The target is a bacterial zinc finger Ogr/Delta-type domain-containing protein.

Target sequence: MLEEQTICSDDVTICPHCNQRMKKWRVPDFSTWSADYFYVCFNDSCPYFVKGWEHMEKTMQQHTSYRHHYDPSRGVCGPLPVYSKTALRGDIIEE

Starting nanobody, numbered sequentially rather than by an antibody scheme: QVQLVESGGGLAKPGGSLRLSCVATGTISGIISTGWYRQAPGKDRELVAEISFSGKTIYADSVKGRFTISRDDAKNAVYLQMSDLKSEDTAVYYCNIGLYLGGSEYPPMPPYWGQGTRVTVSS

Structure prediction before any mutation:
């Protein structure tokens, strides 16, 4: 099923699902992604993240969810998979 | 597909030490996020420690100062050094590779957590 794969807010740094400001997240140096960082929604109460657990279980039989992200190098938004509330938080860039 | 091989569990006395190992095999170009979880009888699985690709760590409050997580990216391995073991640390310990790169833009989660390795701390 094609999800709402590229819904970006007018302010790309704001999560369109919960309207909270996203955090910068450092992209791994070994990745094929060209961005230095993404913006990622780390709001644990975000409906996208909360509903994602059931969605992934029903559609993919996986105990995972996803967070909304924006890739500034490609200008696209979409899901970034996570297995827990703590996944990816170690590489948040604090300003 | 990725497989996890966990080892290093066993029986320990209070105050003792154990070192857990988790080696990922298969088509992997890099591990983004990985950690150790544990589940005691009758309790939910809980986070023990997590380490990011940049080396930043998160520990459960109950293990801070006693456990150390580390990773060896050349071997796709994750380690948990457990020291000053307590009876409350008795559990099955599970390694998890939460996000990795293996030739796809969005690498999948492993389908299961593996079999785990049992740690028993008793006098």

Every structure here is computed, and every verdict on binding is a prediction drawn from a modeled interface, not a measurement.

The first variant combines G98Y, G103S and P111V in the binder's CDR3, and is predicted to be beneficial. G98 only grazes target Y83, whereas Y98 packs against target Y83 and L88 and hydrogen-bonds to the backbone of P81. V111 also reaches Y83, which the proline did not, while position 103 makes no lasting contact either way. Larger side chains plausibly fill empty space here, but the pose shifts and no substitution can be credited alone. All three enter the baseline, the best design so far.

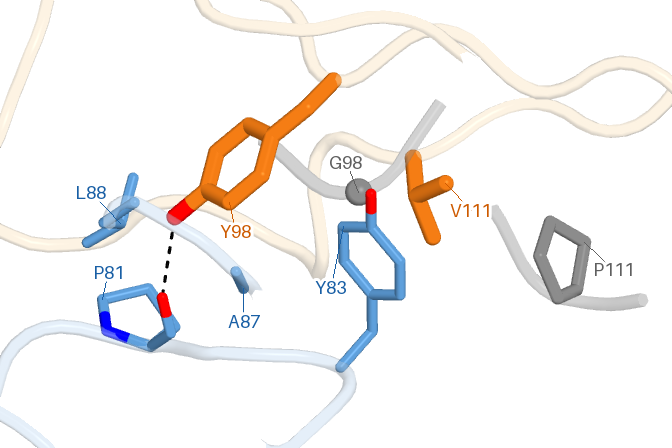
G98Y and P111V beside target P81, Y83, A87 and L88, with old side chains gray, new ones orange and target residues blue. Only one of the repeated predictions is pictured each time, with dashes for its possible hydrogen bonds; the text counts only contacts that most of the models share.

F53L, in CDR2, has a strongly negative predicted effect. The phenylalanine lies against target R26, V27, P28 and D91, and with leucine the model finds no reliable pose. A broad, flat ring may cover this surface in a way a branched chain cannot.

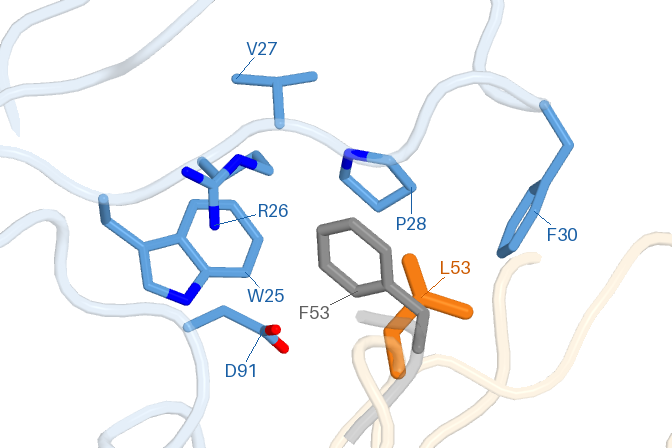
F53L near target R26, V27, P28 and D91.

F53K is predicted to be deleterious. Lysine could in principle pair with target D91, but it gives up the ring and brings positive charge toward target R26. The pose is again uncertain, so these explanations are tentative, and F53 stays.

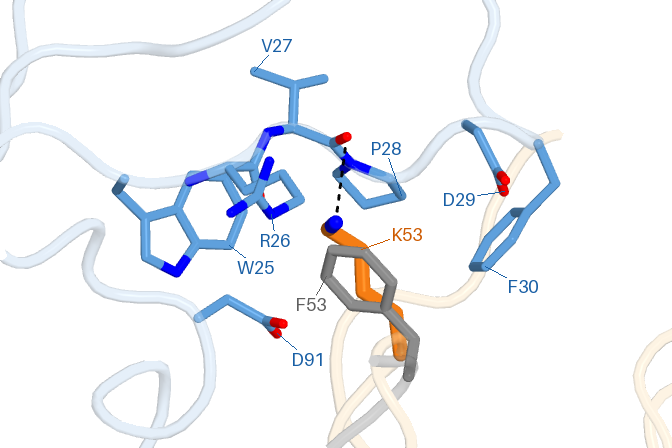
F53K near target R26, P28 and D91.

P108E, in CDR3, is predicted to boost binding greatly. Neither proline nor glutamate touches the target consistently, so direct contacts do not explain the result. Elsewhere, binder Y37 takes over from E50 in hydrogen bonding to target T86, and binder I58 settles against target R89 and G90. Removing the proline may let the loop sit differently. E108 joins the baseline.

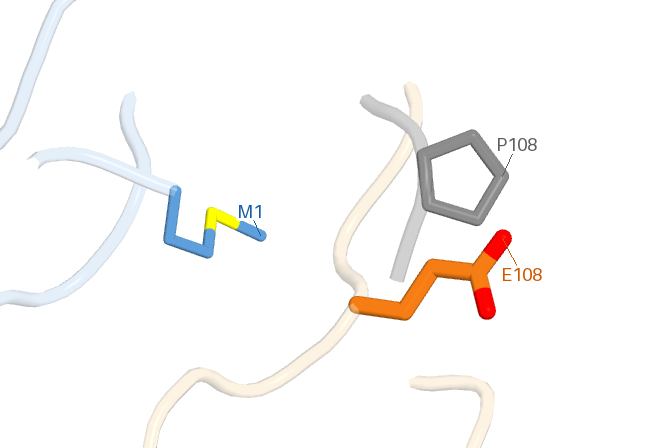
P108E and target M1, with the old binder overlaid on the new pose.

With Y98R, Y106W and V111I together, the binder is much less likely to bind, by the model. R98 keeps the backbone hydrogen bond to target P81 and the contact with L88, but loses Y83 and A87. W106 trades target M1 for H69 and G78 while staying on P79, and I111 still touches Y83. Lost aromatic packing at 98 is a possible cause, though it is not isolated.

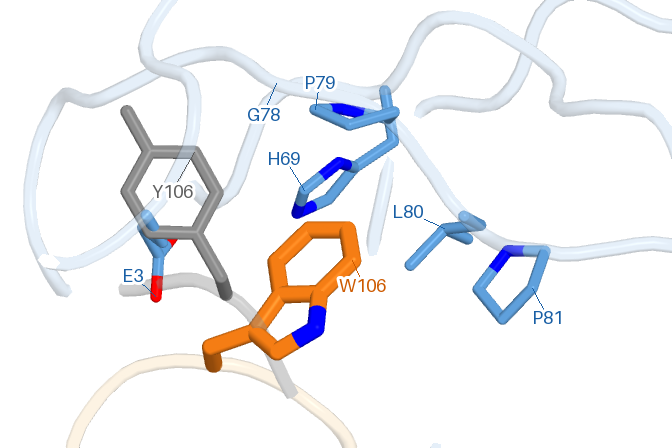
Y106W near target H69, G78 and P79, with the old binder overlaid on the new pose.

F53V is predicted to diminish binding. In this baseline, the phenylalanine spans target R26, V27, P28, F30 and D91, while valine reaches only F30. Hydrophobic character without the ring's reach appears insufficient.

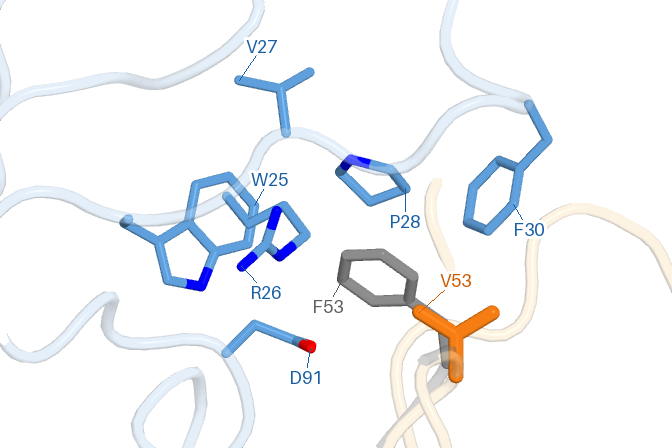
F53V near target R26, P28, F30 and D91.

Y98P is predicted to be highly deleterious, and yields no dependable pose. Proline removes the ring that rests on target Y83, A87 and L88, along with the hydrogen bond to P81. It also constrains the backbone, which may distort CDR3.

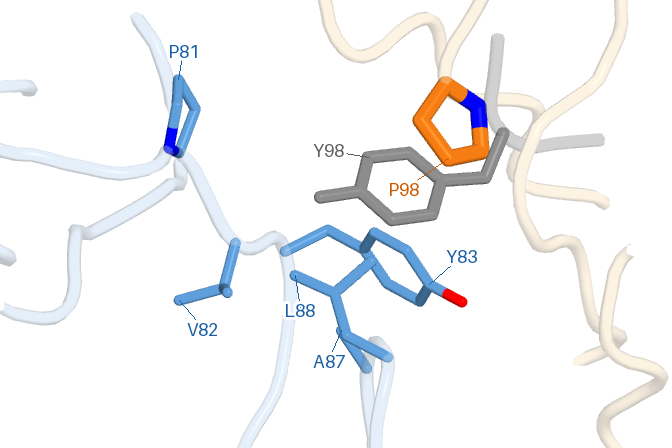
Y98P near target P81, Y83, A87 and L88.

For N96S, at the base of CDR3, the predicted effect is sharply negative. Asparagine hydrogen-bonds to target Y83, but the shorter serine scarcely reaches it. A polar group here probably needs enough length to meet its partner.

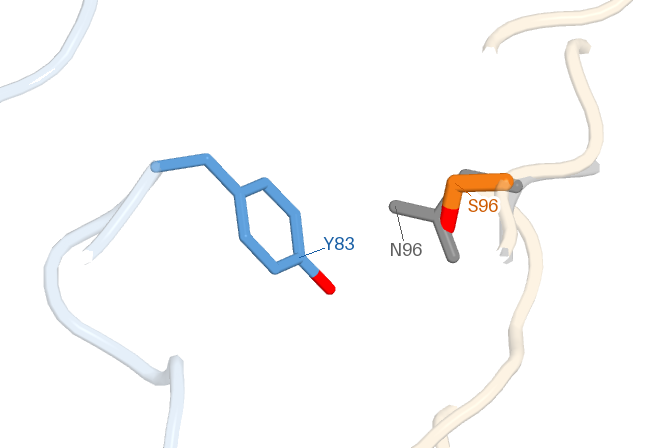
N96S beside target Y83.

F53D makes the nanobody less likely to bind, by the model. Aspartate forms a salt bridge with target R26 and still touches F30, but gives up packing on V27, P28 and D91. The charge pair apparently cannot repay the loss of the ring, so the baseline stands.

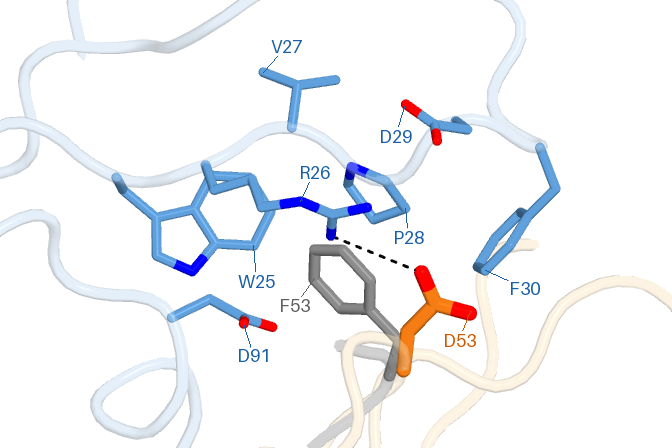
F53D near target R26, P28, F30 and D91.

K56R, in CDR2, is predicted to be beneficial. Lysine only brushes target G90 and I92, while arginine packs on G90 and hydrogen-bonds to the I92 backbone. Its longer reach and guanidinium group seem to outweigh the nearby positive charge of target R26. Binder Y100 also gains a hydrogen bond to the target T32 backbone, and S103 moves from T32 to W33. R56 is carried forward.

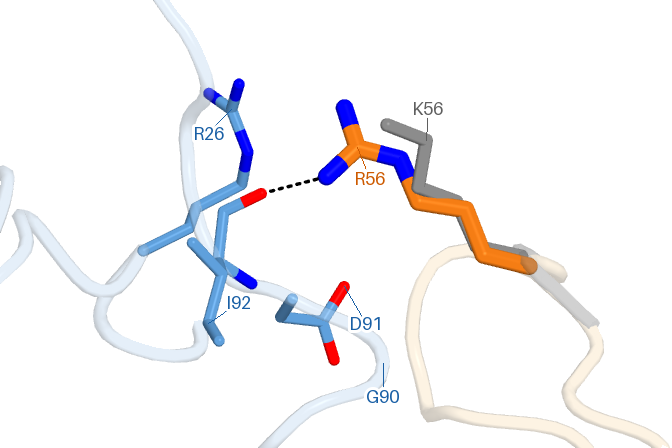
K56R near target R26, G90, D91 and I92.

Combining G30V in CDR1 with E50V and F53K in CDR2 is predicted to diminish binding severely, and no trustworthy pose emerges. Binder G30 had little contact with target F30, but E50 hydrogen-bonded to target Y83, which a valine side chain cannot do. F53K was already unfavorable alone, and the share of the other substitutions is unknown.

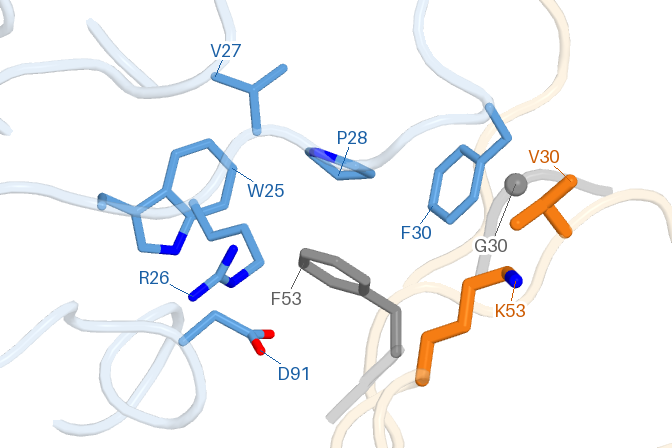
F53K and G30V near target R26, P28 and F30, with the variant overlaid on the earlier design's pose.

S52G, in CDR2, has a large negative predicted effect. Serine packs on target G90 and hydrogen-bonds to D91, while glycine hardly touches D91. The backbone of binder F53 and S54 picks up hydrogen bonds to D91, but these apparently do not compensate. Glycine may also loosen the loop.

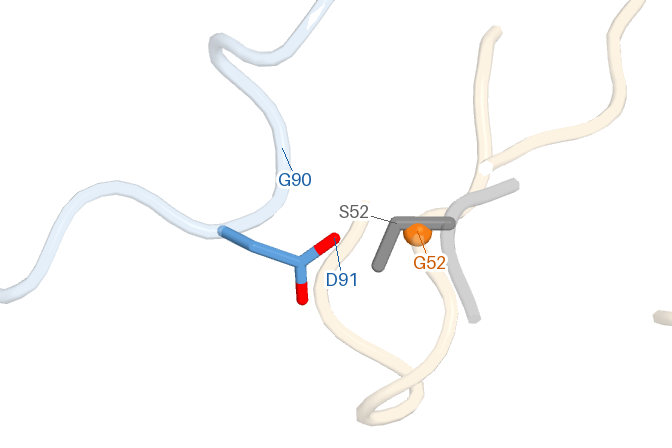
S52G beside target G90 and D91.

I32F, in CDR1, is predicted to be strongly deleterious. Isoleucine rests on target F30, whereas phenylalanine reaches target W25, P28, W33 and L88 instead. Meanwhile binder S103 loses its hold on target W33, and Y106 leaves target P81. The bulkier ring may displace CDR3, so a side chain that touches more of the target need not improve the whole interface.

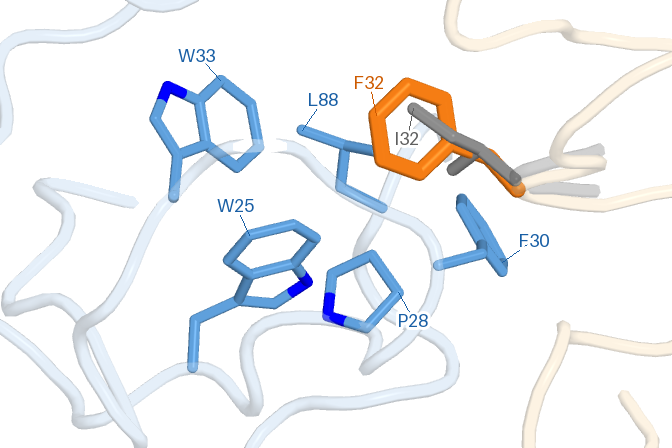
I32F among target W25, P28, F30, W33 and L88.

S103A is predicted to be neutral. Alanine keeps the packing on target W33 but lacks serine's hydrogen bond to it, and binder Y100 loses its bond to the target T32 backbone. These bonds seem to contribute little. The baseline retains serine.

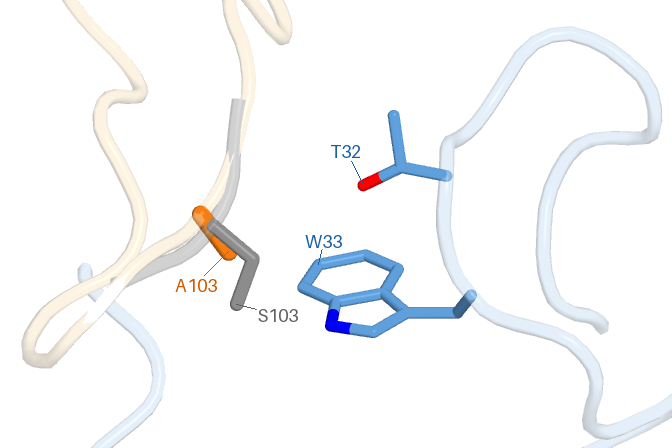
S103A beside target T32 and W33.

R56Y, E105M and M109Y together are predicted to reduce binding substantially. Y56 stays on target G90 but loses the hydrogen bond to I92. In CDR3, position 105 goes from grazing target M1 to packing on H69, and 109 leaves target P81 for M56 and Q62. The pose shifts, breaking hydrogen bonds from binder N96 to target Y83 and from binder Y37 to target T86. The cost cannot be assigned to one substitution.

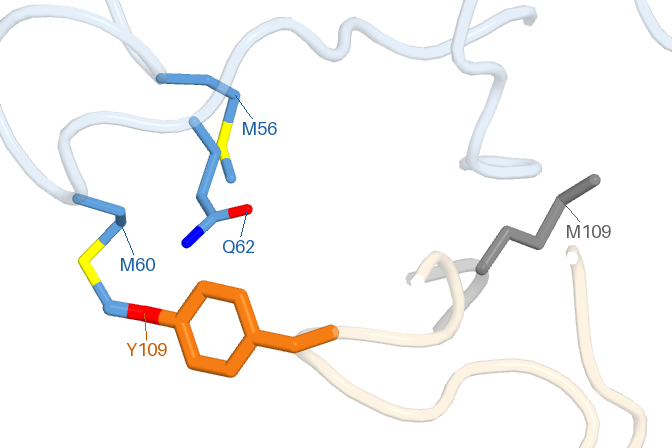
M109Y near target M56, M60 and Q62, with the old binder overlaid on the new pose.

For G30T, Y98F and Y106R, the joint predicted effect is negative. T30 adds packing on target P28 and S31. F98 still lies on target Y83 and L88, and touches A87, but has no hydroxyl and loses the hydrogen bond to P81. R106 abandons the tyrosine's contacts with target M56, P79 and P81 and merely skims E3. Either tyrosine's loss could matter.

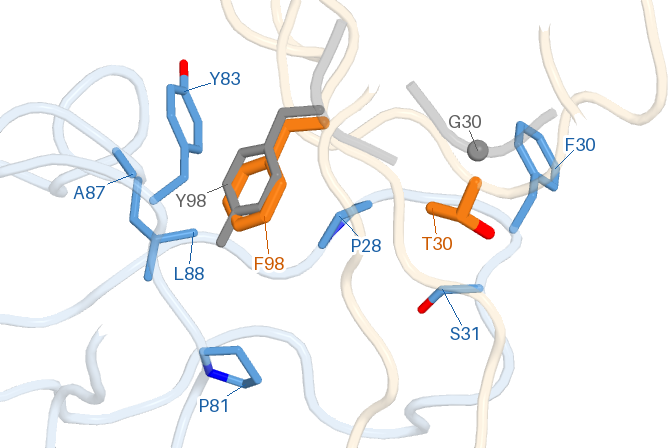
Y98F and G30T near target P28, S31, P81, Y83 and L88.

A variant carrying G30V, Y98A and Y100M is far less likely to bind, by the model. V30 packs on target P28 and F30, but A98 retains only Y83. M100 keeps target S31 and W33 and adds P28, while losing the tyrosine's hydrogen bonds to T32. The pose moves, and binder Y37 releases target Y83 and S84. The added hydrophobic contacts apparently fail to offset these combined losses.

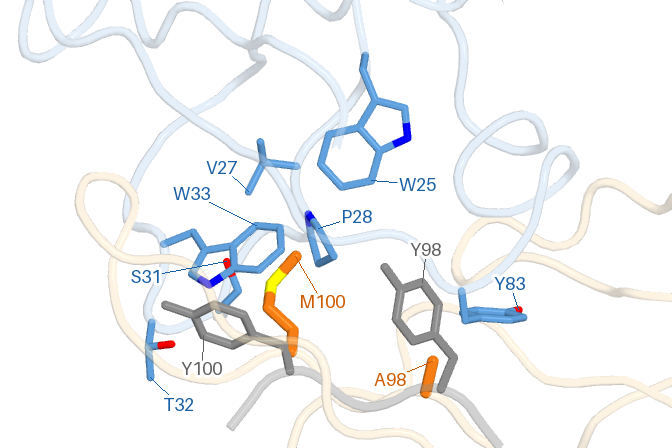
Y100M and Y98A near target P28, S31, T32, W33 and Y83.

F53L, now on the baseline containing E108 and R56, is predicted to be highly deleterious. This time there is a pose to inspect: leucine keeps target P28 and F30 but loses R26 and D91. That supports the inference that this site needs the breadth of the ring.

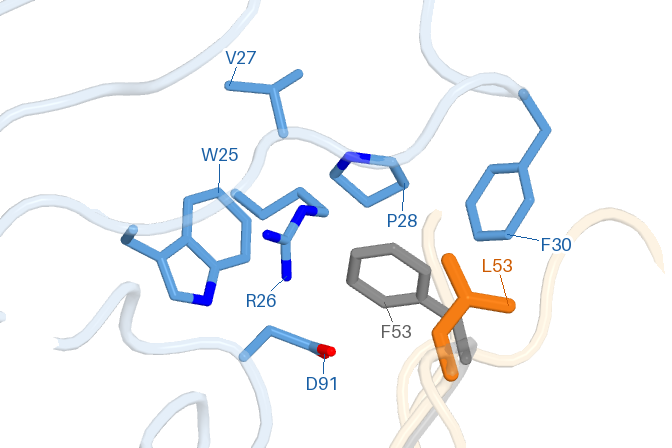
F53L near target R26, P28, F30 and D91.

The best design overall carries K56R, G98Y, G103S, P108E and P111V. It is predicted to bind far better than the starting nanobody, and its interface is modeled with confidence.

Final sequence: QVQLVESGGGLAKPGGSLRLSCVATGTISGIISTGWYRQAPGKDRELVAEISFSGRTIYADSVKGRFTISRDDAKNAVYLQMSDLKSEDTAVYYCNIYLYLGSSEYPEMPVYWGQGTRVTVSS

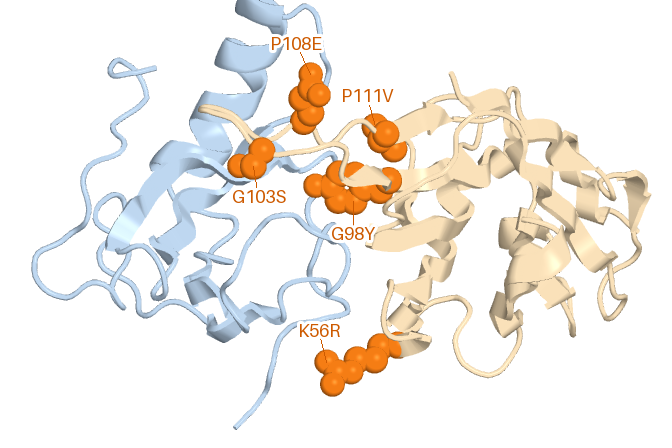
The final complex, with the target pale blue, the binder pale orange and side chains that differ from the start as orange spheres.

The predictions favor a binder that surrounds target Y83 with both packing and hydrogen bonds, using Y37, E50, N96, Y98, V111 and W113. Position 96 prefers asparagine to the shorter serine. Tyrosine suits 98, where it also bonds to the target P81 backbone, although only proline was tested against it in isolation. In CDR2, the model favors phenylalanine at 53 across target R26, P28, F30 and D91, serine at 52 to bond with D91, and arginine at 56 to reach the I92 backbone.

Elsewhere, isoleucine is preferred to a bulky ring at binder position 32, and 103 accepts either serine or alanine against target W33. Glutamate is favored over proline at 108 despite making no lasting contact. Binder Y100 and Y106 cover target S31 to W33 and the P79 and P81 patch, respectively, though their individual worth is untested. The predictions argue against aliphatic or charged replacements at 53, shortening 52 or 96, proline at 98, and accepting a new contact at the cost of established ones.